Reading a minibinder interface on an Acetobacter AAA-type ATPase

The target, an ATPase AAA-type core domain-containing protein from Acetobacter, or possibly one domain of it: MALFRNRLSGGGVYLFDEPEAALSPVLQIECLQSVREAEKRGDAQFVIATHSPFVMAYPGATLLHLTPFGLMKRPFQQTEHFQVLSECYKAPEDFMNTIFDE

The starting 78-residue binder: SEEEEEEDEEMYIPLPKIKKPKSKKAFGKFVKNLEKNLQKIARKVLKEKGGKLSNRQIAREILKELKKVIKKAKKAAQ

Computed backbone of the complex, before any changes:
């Protein structure tokens, strides 16, 4: 965390590369709470490369999908992460049976 | 090279909405243009290294290039 606080012009742009790696869902949420508190203080900007649905769902964020053609805006609700996980959580056993053709 | 068939995980960069900057100085202007800068950097990295690197590696290169842009913006603002 502190390693990225070397900053531009007295405010900071903080760059994180998959900060969710090796973190449980609860720990990921706690990290996001800290990011949100820092963001609300007003002079910090976070740029986070991620594949965690918790990080992707950050409220009010413009979500940029990395494609072969560039960074493309995509609403979280239209991502495969959202669609697949939401189908699983509706009925996990039925979802998995369908995946296994059972 | 023969392991490239491994599924490439999709990578995303959520950009939190920027409230109006407290300062109109270079930091505020840089942050206002952050999305444009990210998109320019991503196109450059993908043009040079797309198809050669995984999505995770491309995202890492994008952040590396962004760090360089931030350093230059700091020097120009000071």
């Amino acid at each position: 965390m502190a390693l990225f606080r070397n900053r531009l012009s007295g405010g900071g742009v903080y760059l994180f590369d998959e900060p969710e790696a090796a973190l449980s869902p609860v720990l990921q949420i706690e990290c996001l709470q800290s990011v949100r508190e820092a963001e609300k203080r007003g002079d910090a900007q976070f740029v986070i490369a991620t594949h965690s649905p918790f990080v992707m769902a950050y409220p009010g964020a413009t979500l940029l999908h990395l494609t072969p053609f560039g960074l493309m805006k995509r609403p979280f609700q239209q991502t495969e992460h959202f669609q697949v996980l939401s189908e699983c959580y509706k009925a996990p056993e039925d979802f998995m049976n369908t995946i296994f053709d059972e | 090279s023969e392991e490239e068939e491994e599924e490439d995980e999709e990578m995303y960069i959520p950009l939190p909405k920027i409230k109006k900057p407290k300062s109109k100085k270079a930091f505020g202007k840089f942050v206002k243009n952050l999305e444009k800068n990210l998109q320019k950097i991503a196109r450059k990295v993908l043009k040079e290294k797309g198809g050669k690197l995984s999505n995770r590696q491309i995202a890492r290169e994008i952040l590396k290039e962004l760090k360089k842009v931030i350093k230059k913006a700091k020097k120009a603002a000071q």

Nothing here rests on binding measurements; every structure and outcome is a prediction.

The site centers on the target's strands and their flanking loops. The binder's strand, residues 11 to 16, makes backbone hydrogen bonds to target Thr50, Thr62, Leu64 and Leu66. Its first helix lies over target Val47 and Leu71, and its second over target Leu15, Asp17 and Glu18. In each round, a script makes substitutions in the template, the best design so far. They carry forward only if the new design beats it.

What does Leu63→Val do in the binder's second helix?

Result: The modelled interaction gets much weaker. Binder Leu63 packs against target Asp17, whereas the valine design cannot be placed with confidence, so its contacts are uncertain. Valine is shorter and less suited to helices, and either property could matter.

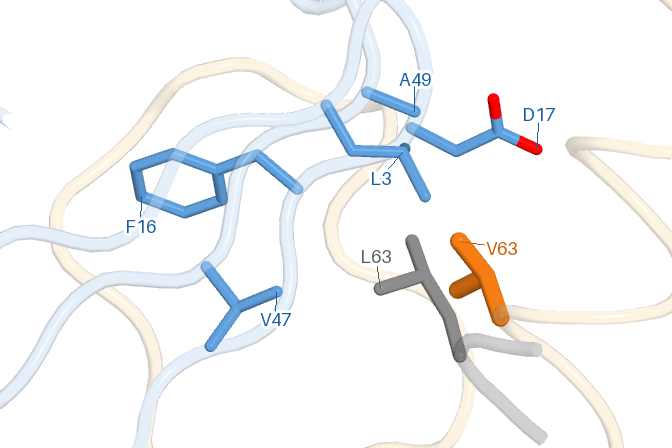
Leu63→Val near target Asp17, Val47 and Ala49, with the old side chain gray, the new one orange and target residues blue. Here and below, any dashes link polar atoms that lie close in one sampled model; the description keeps to bonds found in a majority of the models.

How does the first helix respond to Leu38→Met and Gln39→Arg?

Result: The predicted effect is negative. Met38 keeps leucine's contact with target Val47 and adds Leu64 and Leu71, but Arg39 only grazes those two, where glutamine rested against Leu71. Binder Met11 also loses its packing on target Ala49, Thr50 and Leu66, so the local gain may come at the strand's expense.

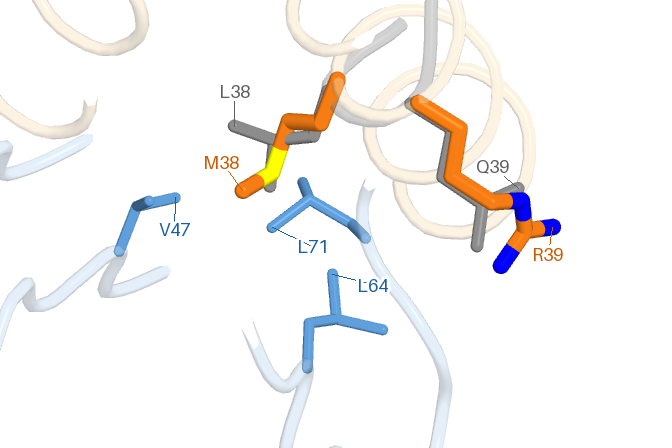
Leu38→Met and Gln39→Arg beside target Val47, Leu64 and Leu71.

What follows from Ile13→Phe and Leu15→Ser in the binder's strand?

Result: This design is predicted to bind more weakly. Ile13 and Leu15 make backbone bonds to target Leu64 and Thr62, and between them cover target Leu71, Val47 and Leu64. Neither replacement holds a steady contact. Added bulk at 13, lost hydrophobic surface at 15, or both may unseat the strand.

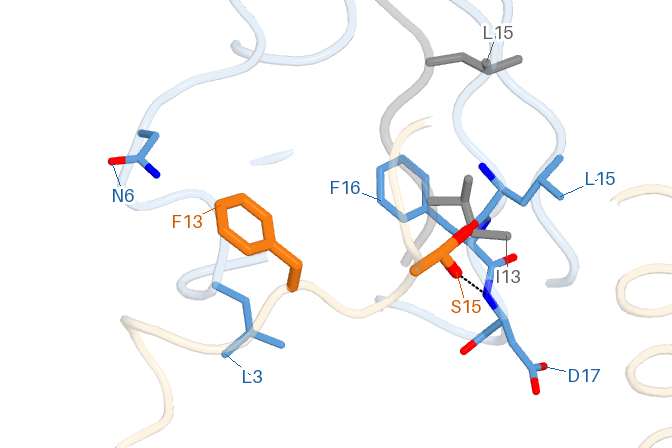
Ile13→Phe and Leu15→Ser near target Leu15, Phe16 and Asp17, with the old binder laid onto the new pose.

What about Tyr12→Phe in the strand, with Glu35→Leu in the first helix?

Result: The pair comes out behind in the prediction. Tyr12 bonds to the backbone of target Thr50 and nestles among Met56, Leu63, His65, Thr79 and His81. The binder shifts, and Phe12 meets target Tyr14 instead. Leu35 trades a salt bridge with target Lys73 for packing on Leu64. Either the missing hydroxyl or the missing charge could be responsible.

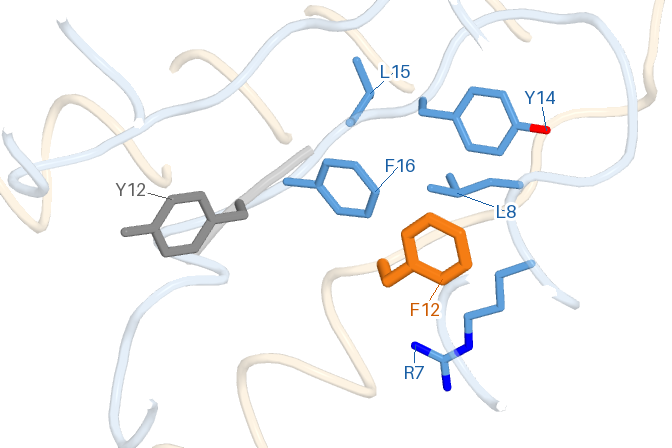
Tyr12→Phe near target Tyr14, Leu15 and Phe16, with the old binder laid onto the new pose.

What happens with Lys17→Arg, in the loop after the strand?

Result: The modelled interaction gets stronger, and this design becomes the template. Both side chains are positively charged and only brush target Glu39 and Gly60, so the contacts do not explain the gain.

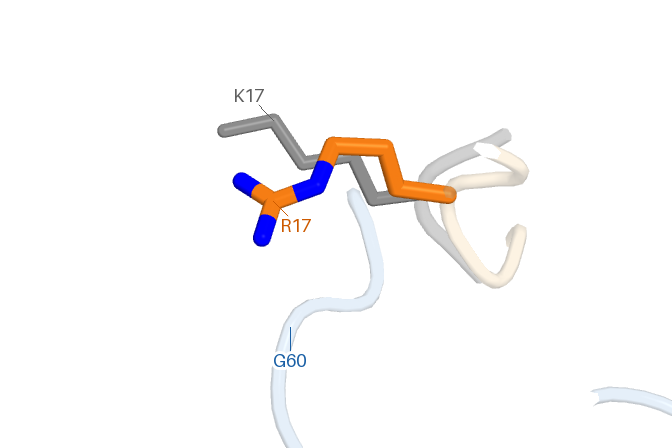
Lys17→Arg beside target Gly60.

How do Pro16→Trp, at the strand's end, and Leu46→Met, in the first helix, fare?

Result: They are predicted to destabilize the complex greatly. Proline packs on target Glu39 and Tyr58. Tryptophan keeps Tyr58, reaches Phe46, Ile48 and Ala61, and adds a backbone bond to Phe46. Met46 exchanges target Gly70 for Leu66 while retaining Pro68. Meanwhile, binder Glu10 loses its hydrogen bond to target His65, and binder Met11 leaves target Glu18. The large ring may disturb the strand's other end, though methionine's share is unknown.

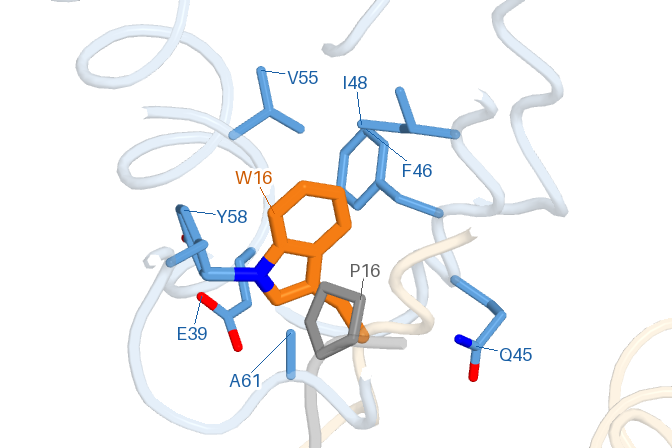
Pro16→Trp among target Glu39, Phe46, Ile48, Tyr58 and Ala61.

What does the strand make of Leu15→Gln?

Result: The predicted effect is strongly negative. Leucine's packing on target Val47 and Leu64 disappears, along with its backbone bond to Thr62, and the displaced binder sets Gln15 against target Phe16. Together with the earlier serine, this suggests that a polar side chain suits this hydrophobic patch poorly.

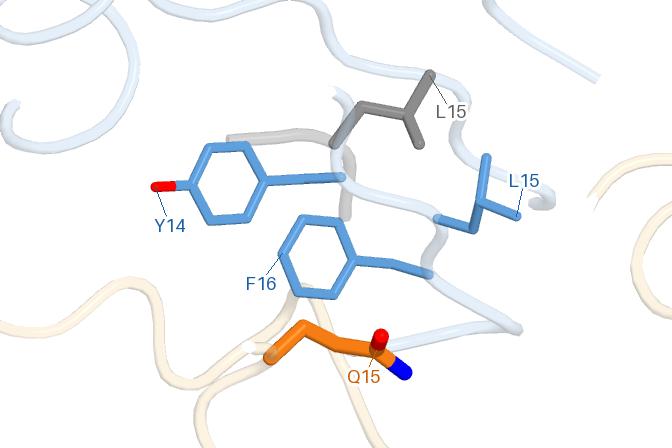
Leu15→Gln near target Tyr14, Leu15 and Phe16, with the old binder laid onto the new pose.

Where do Tyr12→Leu in the strand and Glu35→His in the first helix lead?

Result: The design falls far behind in the prediction. The binder moves, and neither new residue keeps a lasting contact. Leucine lacks the ring that lies by target His65 and His81, and histidine cannot supply a negative charge for target Lys73. The two costs cannot be separated.

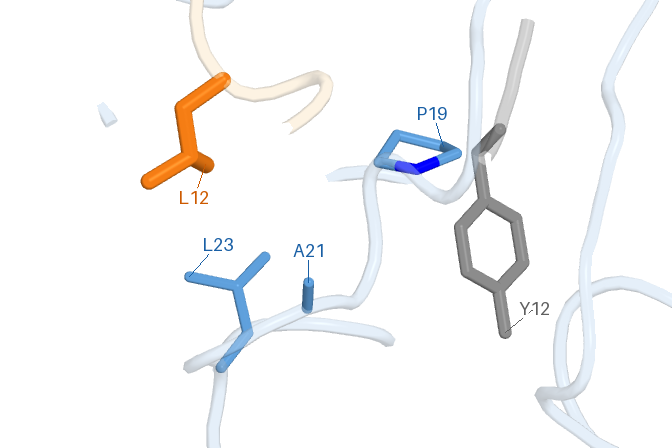
Tyr12→Leu near target Pro19, Ala21 and Leu23, with the old binder laid onto the new pose.

What is the effect of Met11→Arg, at the start of the strand?

Result: Much weaker binding is predicted. Methionine fits among target Glu18, Ala49, Thr50, His51 and Leu66, with a backbone bond to Leu66. Arginine merely skims target Ala21 in a shifted pose. Despite the nearby glutamate, this niche seems to prefer an uncharged side chain.

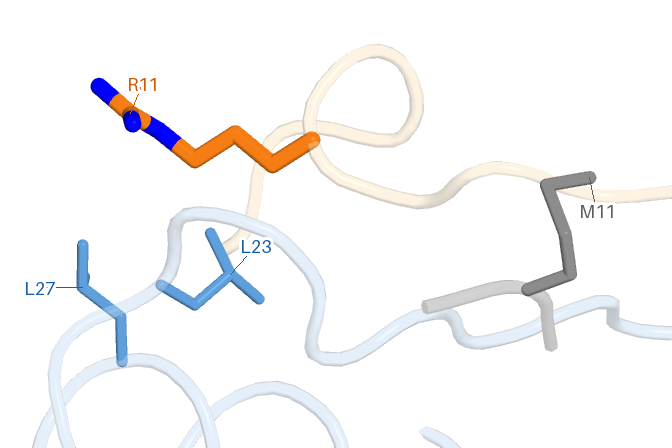
Met11→Arg near target Leu23 and Leu27, with the old binder laid onto the new pose.

How does Leu38→His play out in the first helix?

Result: The modelled interaction weakens sharply. Leucine rests on target Val47, while histidine lies against Leu71 as the binder repositions, and binder Glu10 loses its bond to target His65. A polar ring is probably a poor match for these aliphatic neighbors.

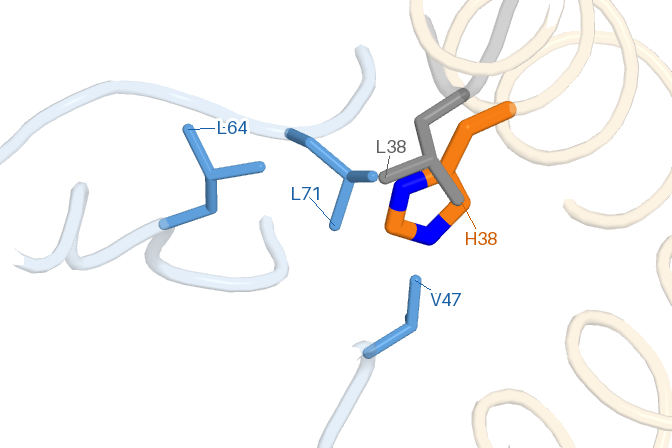
Leu38→His beside target Val47, Leu64 and Leu71.

What comes of Tyr12→Asp and Pro16→Leu, both in the strand?

Result: The pair is predicted to destabilize the complex. Asp12 holds none of tyrosine's contacts. Leu16 leaves target Glu39, Gln45 and Tyr58 to pack and pair with target Leu15 in a different pose. A small charged residue may be unable to fill tyrosine's place, and leucine's own effect remains unclear.

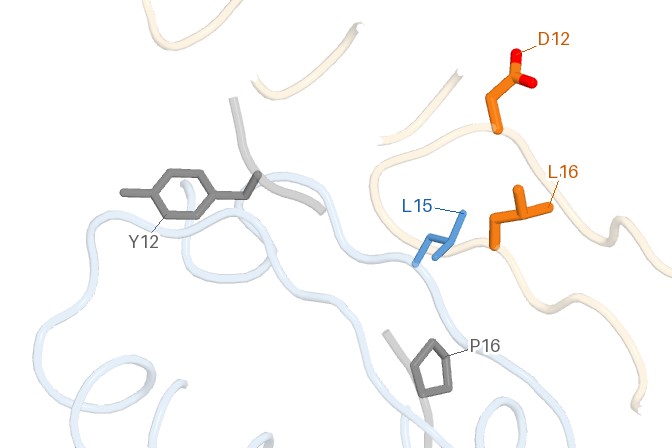
Tyr12→Asp and Pro16→Leu with target Leu15, the old binder laid onto the new pose.

And Tyr12→Met in the strand, with Leu46→Ala in the first helix?

Result: This design is predicted to bind far more weakly. The pose changes, and Met12 gives up tyrosine's site for a glancing contact with target Arg7. Ala46 hardly reaches target Pro68 and Gly70, which leucine covers. Both substitutions remove packing surface, so either may contribute.

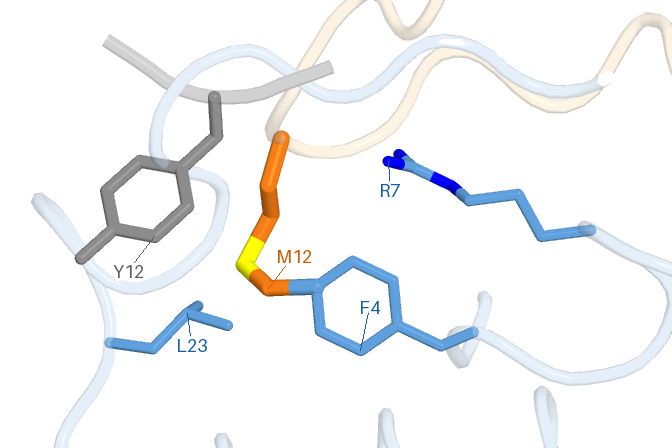
Tyr12→Met near target Phe4, Arg7 and Leu23, with the old binder laid onto the new pose.

What do Glu10→Ile and Ile18→Met do in the loops flanking the strand?

Result: The prediction puts them behind the template. Glu10 bonds to target His65, though it sits near the like-charged Glu80. Ile10 instead takes over Tyr12's backbone bond to target Thr50 and packs on target Met56 and Leu63, while binder Met11 moves to target Leu64 and Leu71. Met18 loses isoleucine's contact with target Gln45. The strand appears to slip by two residues, perhaps because a hydrophobic residue at 10 competes for tyrosine's site.

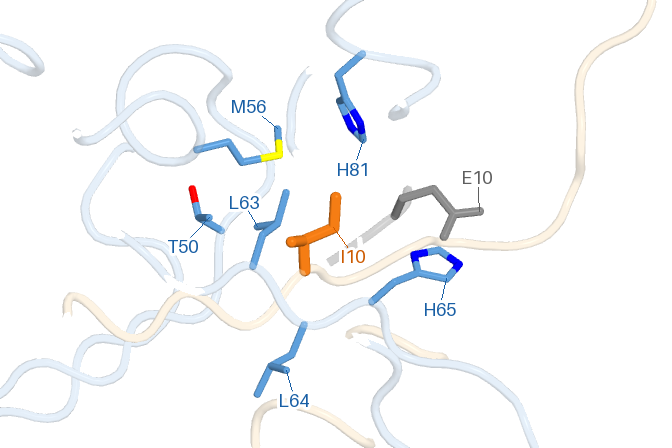
Glu10→Ile near target Thr50, Met56 and Leu63, with the old binder laid onto the new pose.

How does Glu10→His, just before the strand, combine with Tyr12→Asn?

Result: The predicted effect is severely negative. In a shifted pose, His10 packs on target Glu18 instead of bonding to His65, and Asn12 is left brushing target Ala22. Binder Met11 also loses target Ala49 and Thr50. Removing tyrosine is a plausible cause, although it is never replaced on its own.

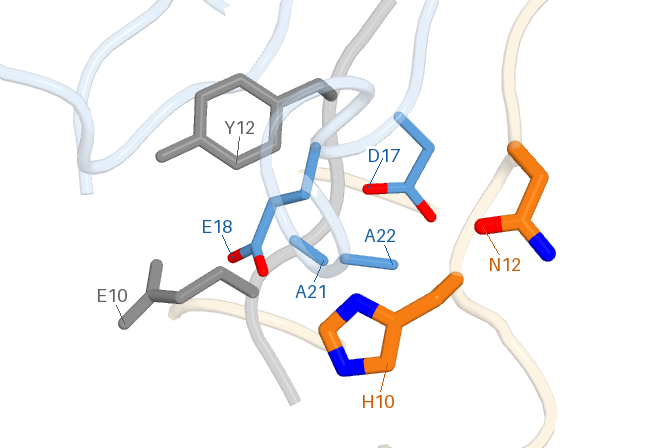
Glu10→His and Tyr12→Asn near target Asp17, Glu18, Ala21 and Ala22, with the old binder laid onto the new pose.

What about Ile18→Ser and Lys22→Asn, in the loop after the strand?

Result: The modelled interaction gets weaker. Ile18 packs on target Gln45, and Lys22 makes a backbone bond to target Gly42. Both contacts vanish and the binder rearranges, suggesting that this loop helps keep the strand in place.

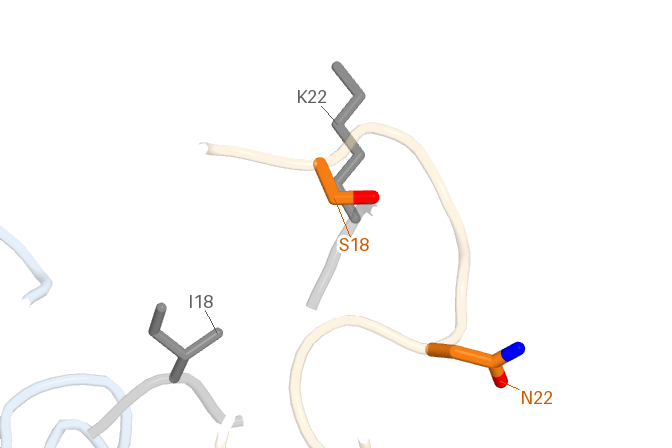
Ile18→Ser and Lys22→Asn, with the old binder laid onto the new pose and no target residue close enough to draw.

What happens when the strand takes Pro14→Leu and Pro16→Ile?

Result: The pair is predicted to stabilize the complex, and this design becomes the template. Pro14 packs on target Thr50, Val55 and Leu63. Leu14 keeps the latter two, adds Ile48, Tyr58 and Ala61, and bonds to the backbone of Ile48. Ile16 retains target Glu39 and Tyr58, and both packs and pairs with Phe46. Proline has no backbone NH to donate, so replacing it plausibly extends the strand pairing. Yet Trp16 also makes the Phe46 bond in a design that falls behind, so side-chain fit or the partner substitution probably matters too.

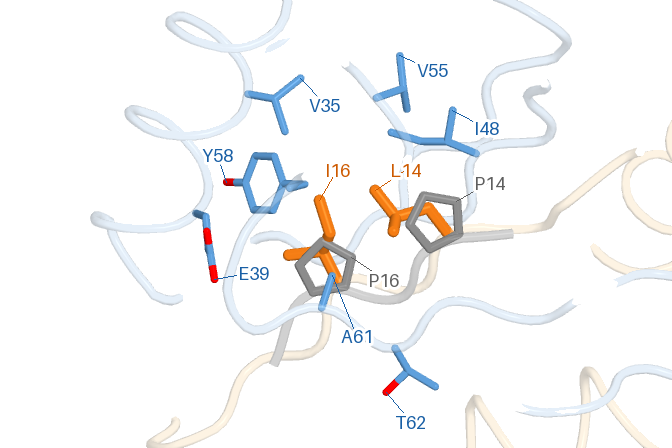
Pro14→Leu and Pro16→Ile among target Glu39, Ile48, Val55, Tyr58 and Ala61.

How do the loop substitutions Ile18→Leu and Phe27→Tyr fare?

Result: The prediction is essentially unchanged, and the template stays. Like isoleucine, Leu18 lies along target Gly42, Asp43, Ala44 and Gln45, with a backbone hydrogen bond to Gln45. Phe27 has no stable contact in this template, and Tyr27 only grazes target Gly12 and Val13.

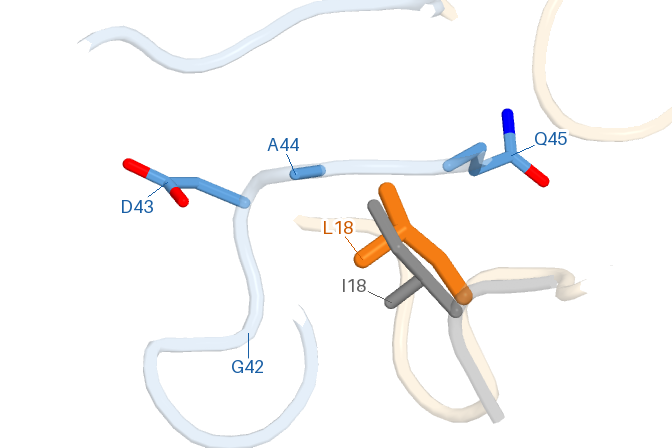
Ile18→Leu beside target Gly42, Asp43, Ala44 and Gln45.

What if Ile18→Leu comes with Lys25→Gly, in the same loop?

Result: This design comes out about level in the prediction and is not kept. Leu18 again preserves isoleucine's contacts, and neither residue at 25 engages the target steadily. Binder Met11 regains packing on target Leu66, without evident benefit.

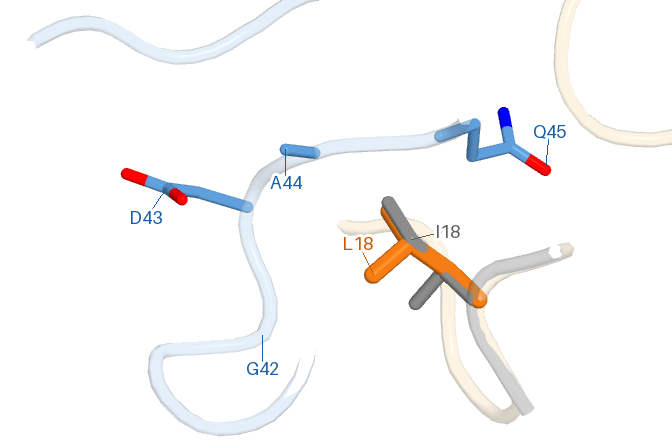
Ile18→Leu alongside target residues Gly42 to Gln45.

The best design overall carries Pro14→Leu, Pro16→Ile and Lys17→Arg, and is predicted to bind far more tightly than the start, with a confidently modelled interface: SEEEEEEDEEMYILLIRIKKPKSKKAFGKFVKNLEKNLQKIARKVLKEKGGKLSNRQIAREILKELKKVIKKAKKAAQ

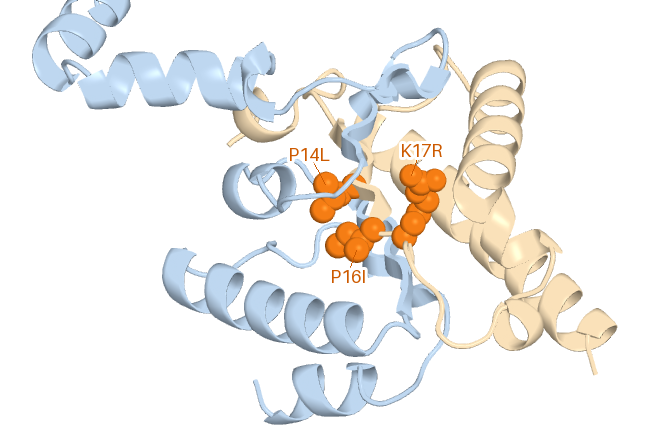
The whole final complex, with the target pale blue, the binder pale orange and side chains that differ from the start as orange spheres.

What does this target want from a binder?

The predictions favor a strand paired with the target's backbone on both sides. Along the binder, that means uncharged Met11 by target Ala49 and His51, Tyr12 by target His65 and His81, and aliphatic residues at 13 and 15. Leu14 and Ile16, supported only as a pair, add backbone bonds and hydrophobic packing around target Phe46, Ile48 and Tyr58. After the strand, arginine is preferred to lysine at 17, and isoleucine or leucine serves at 18. In the helices, the predictions favor leucine at binder positions 38 and 63, over the surface around target Val47. Binder Glu35, opposite target Lys73, and Leu46 are reasonable to keep, though neither is tested alone.

The predictions argue against arginine at 11, polar residues at 15, histidine at 38 and valine at 63. Less certainly, since other substitutions accompany them, they discourage replacing Tyr12, putting tryptophan at 16, or adding a hydrophobic residue at 10 that might let the strand slip.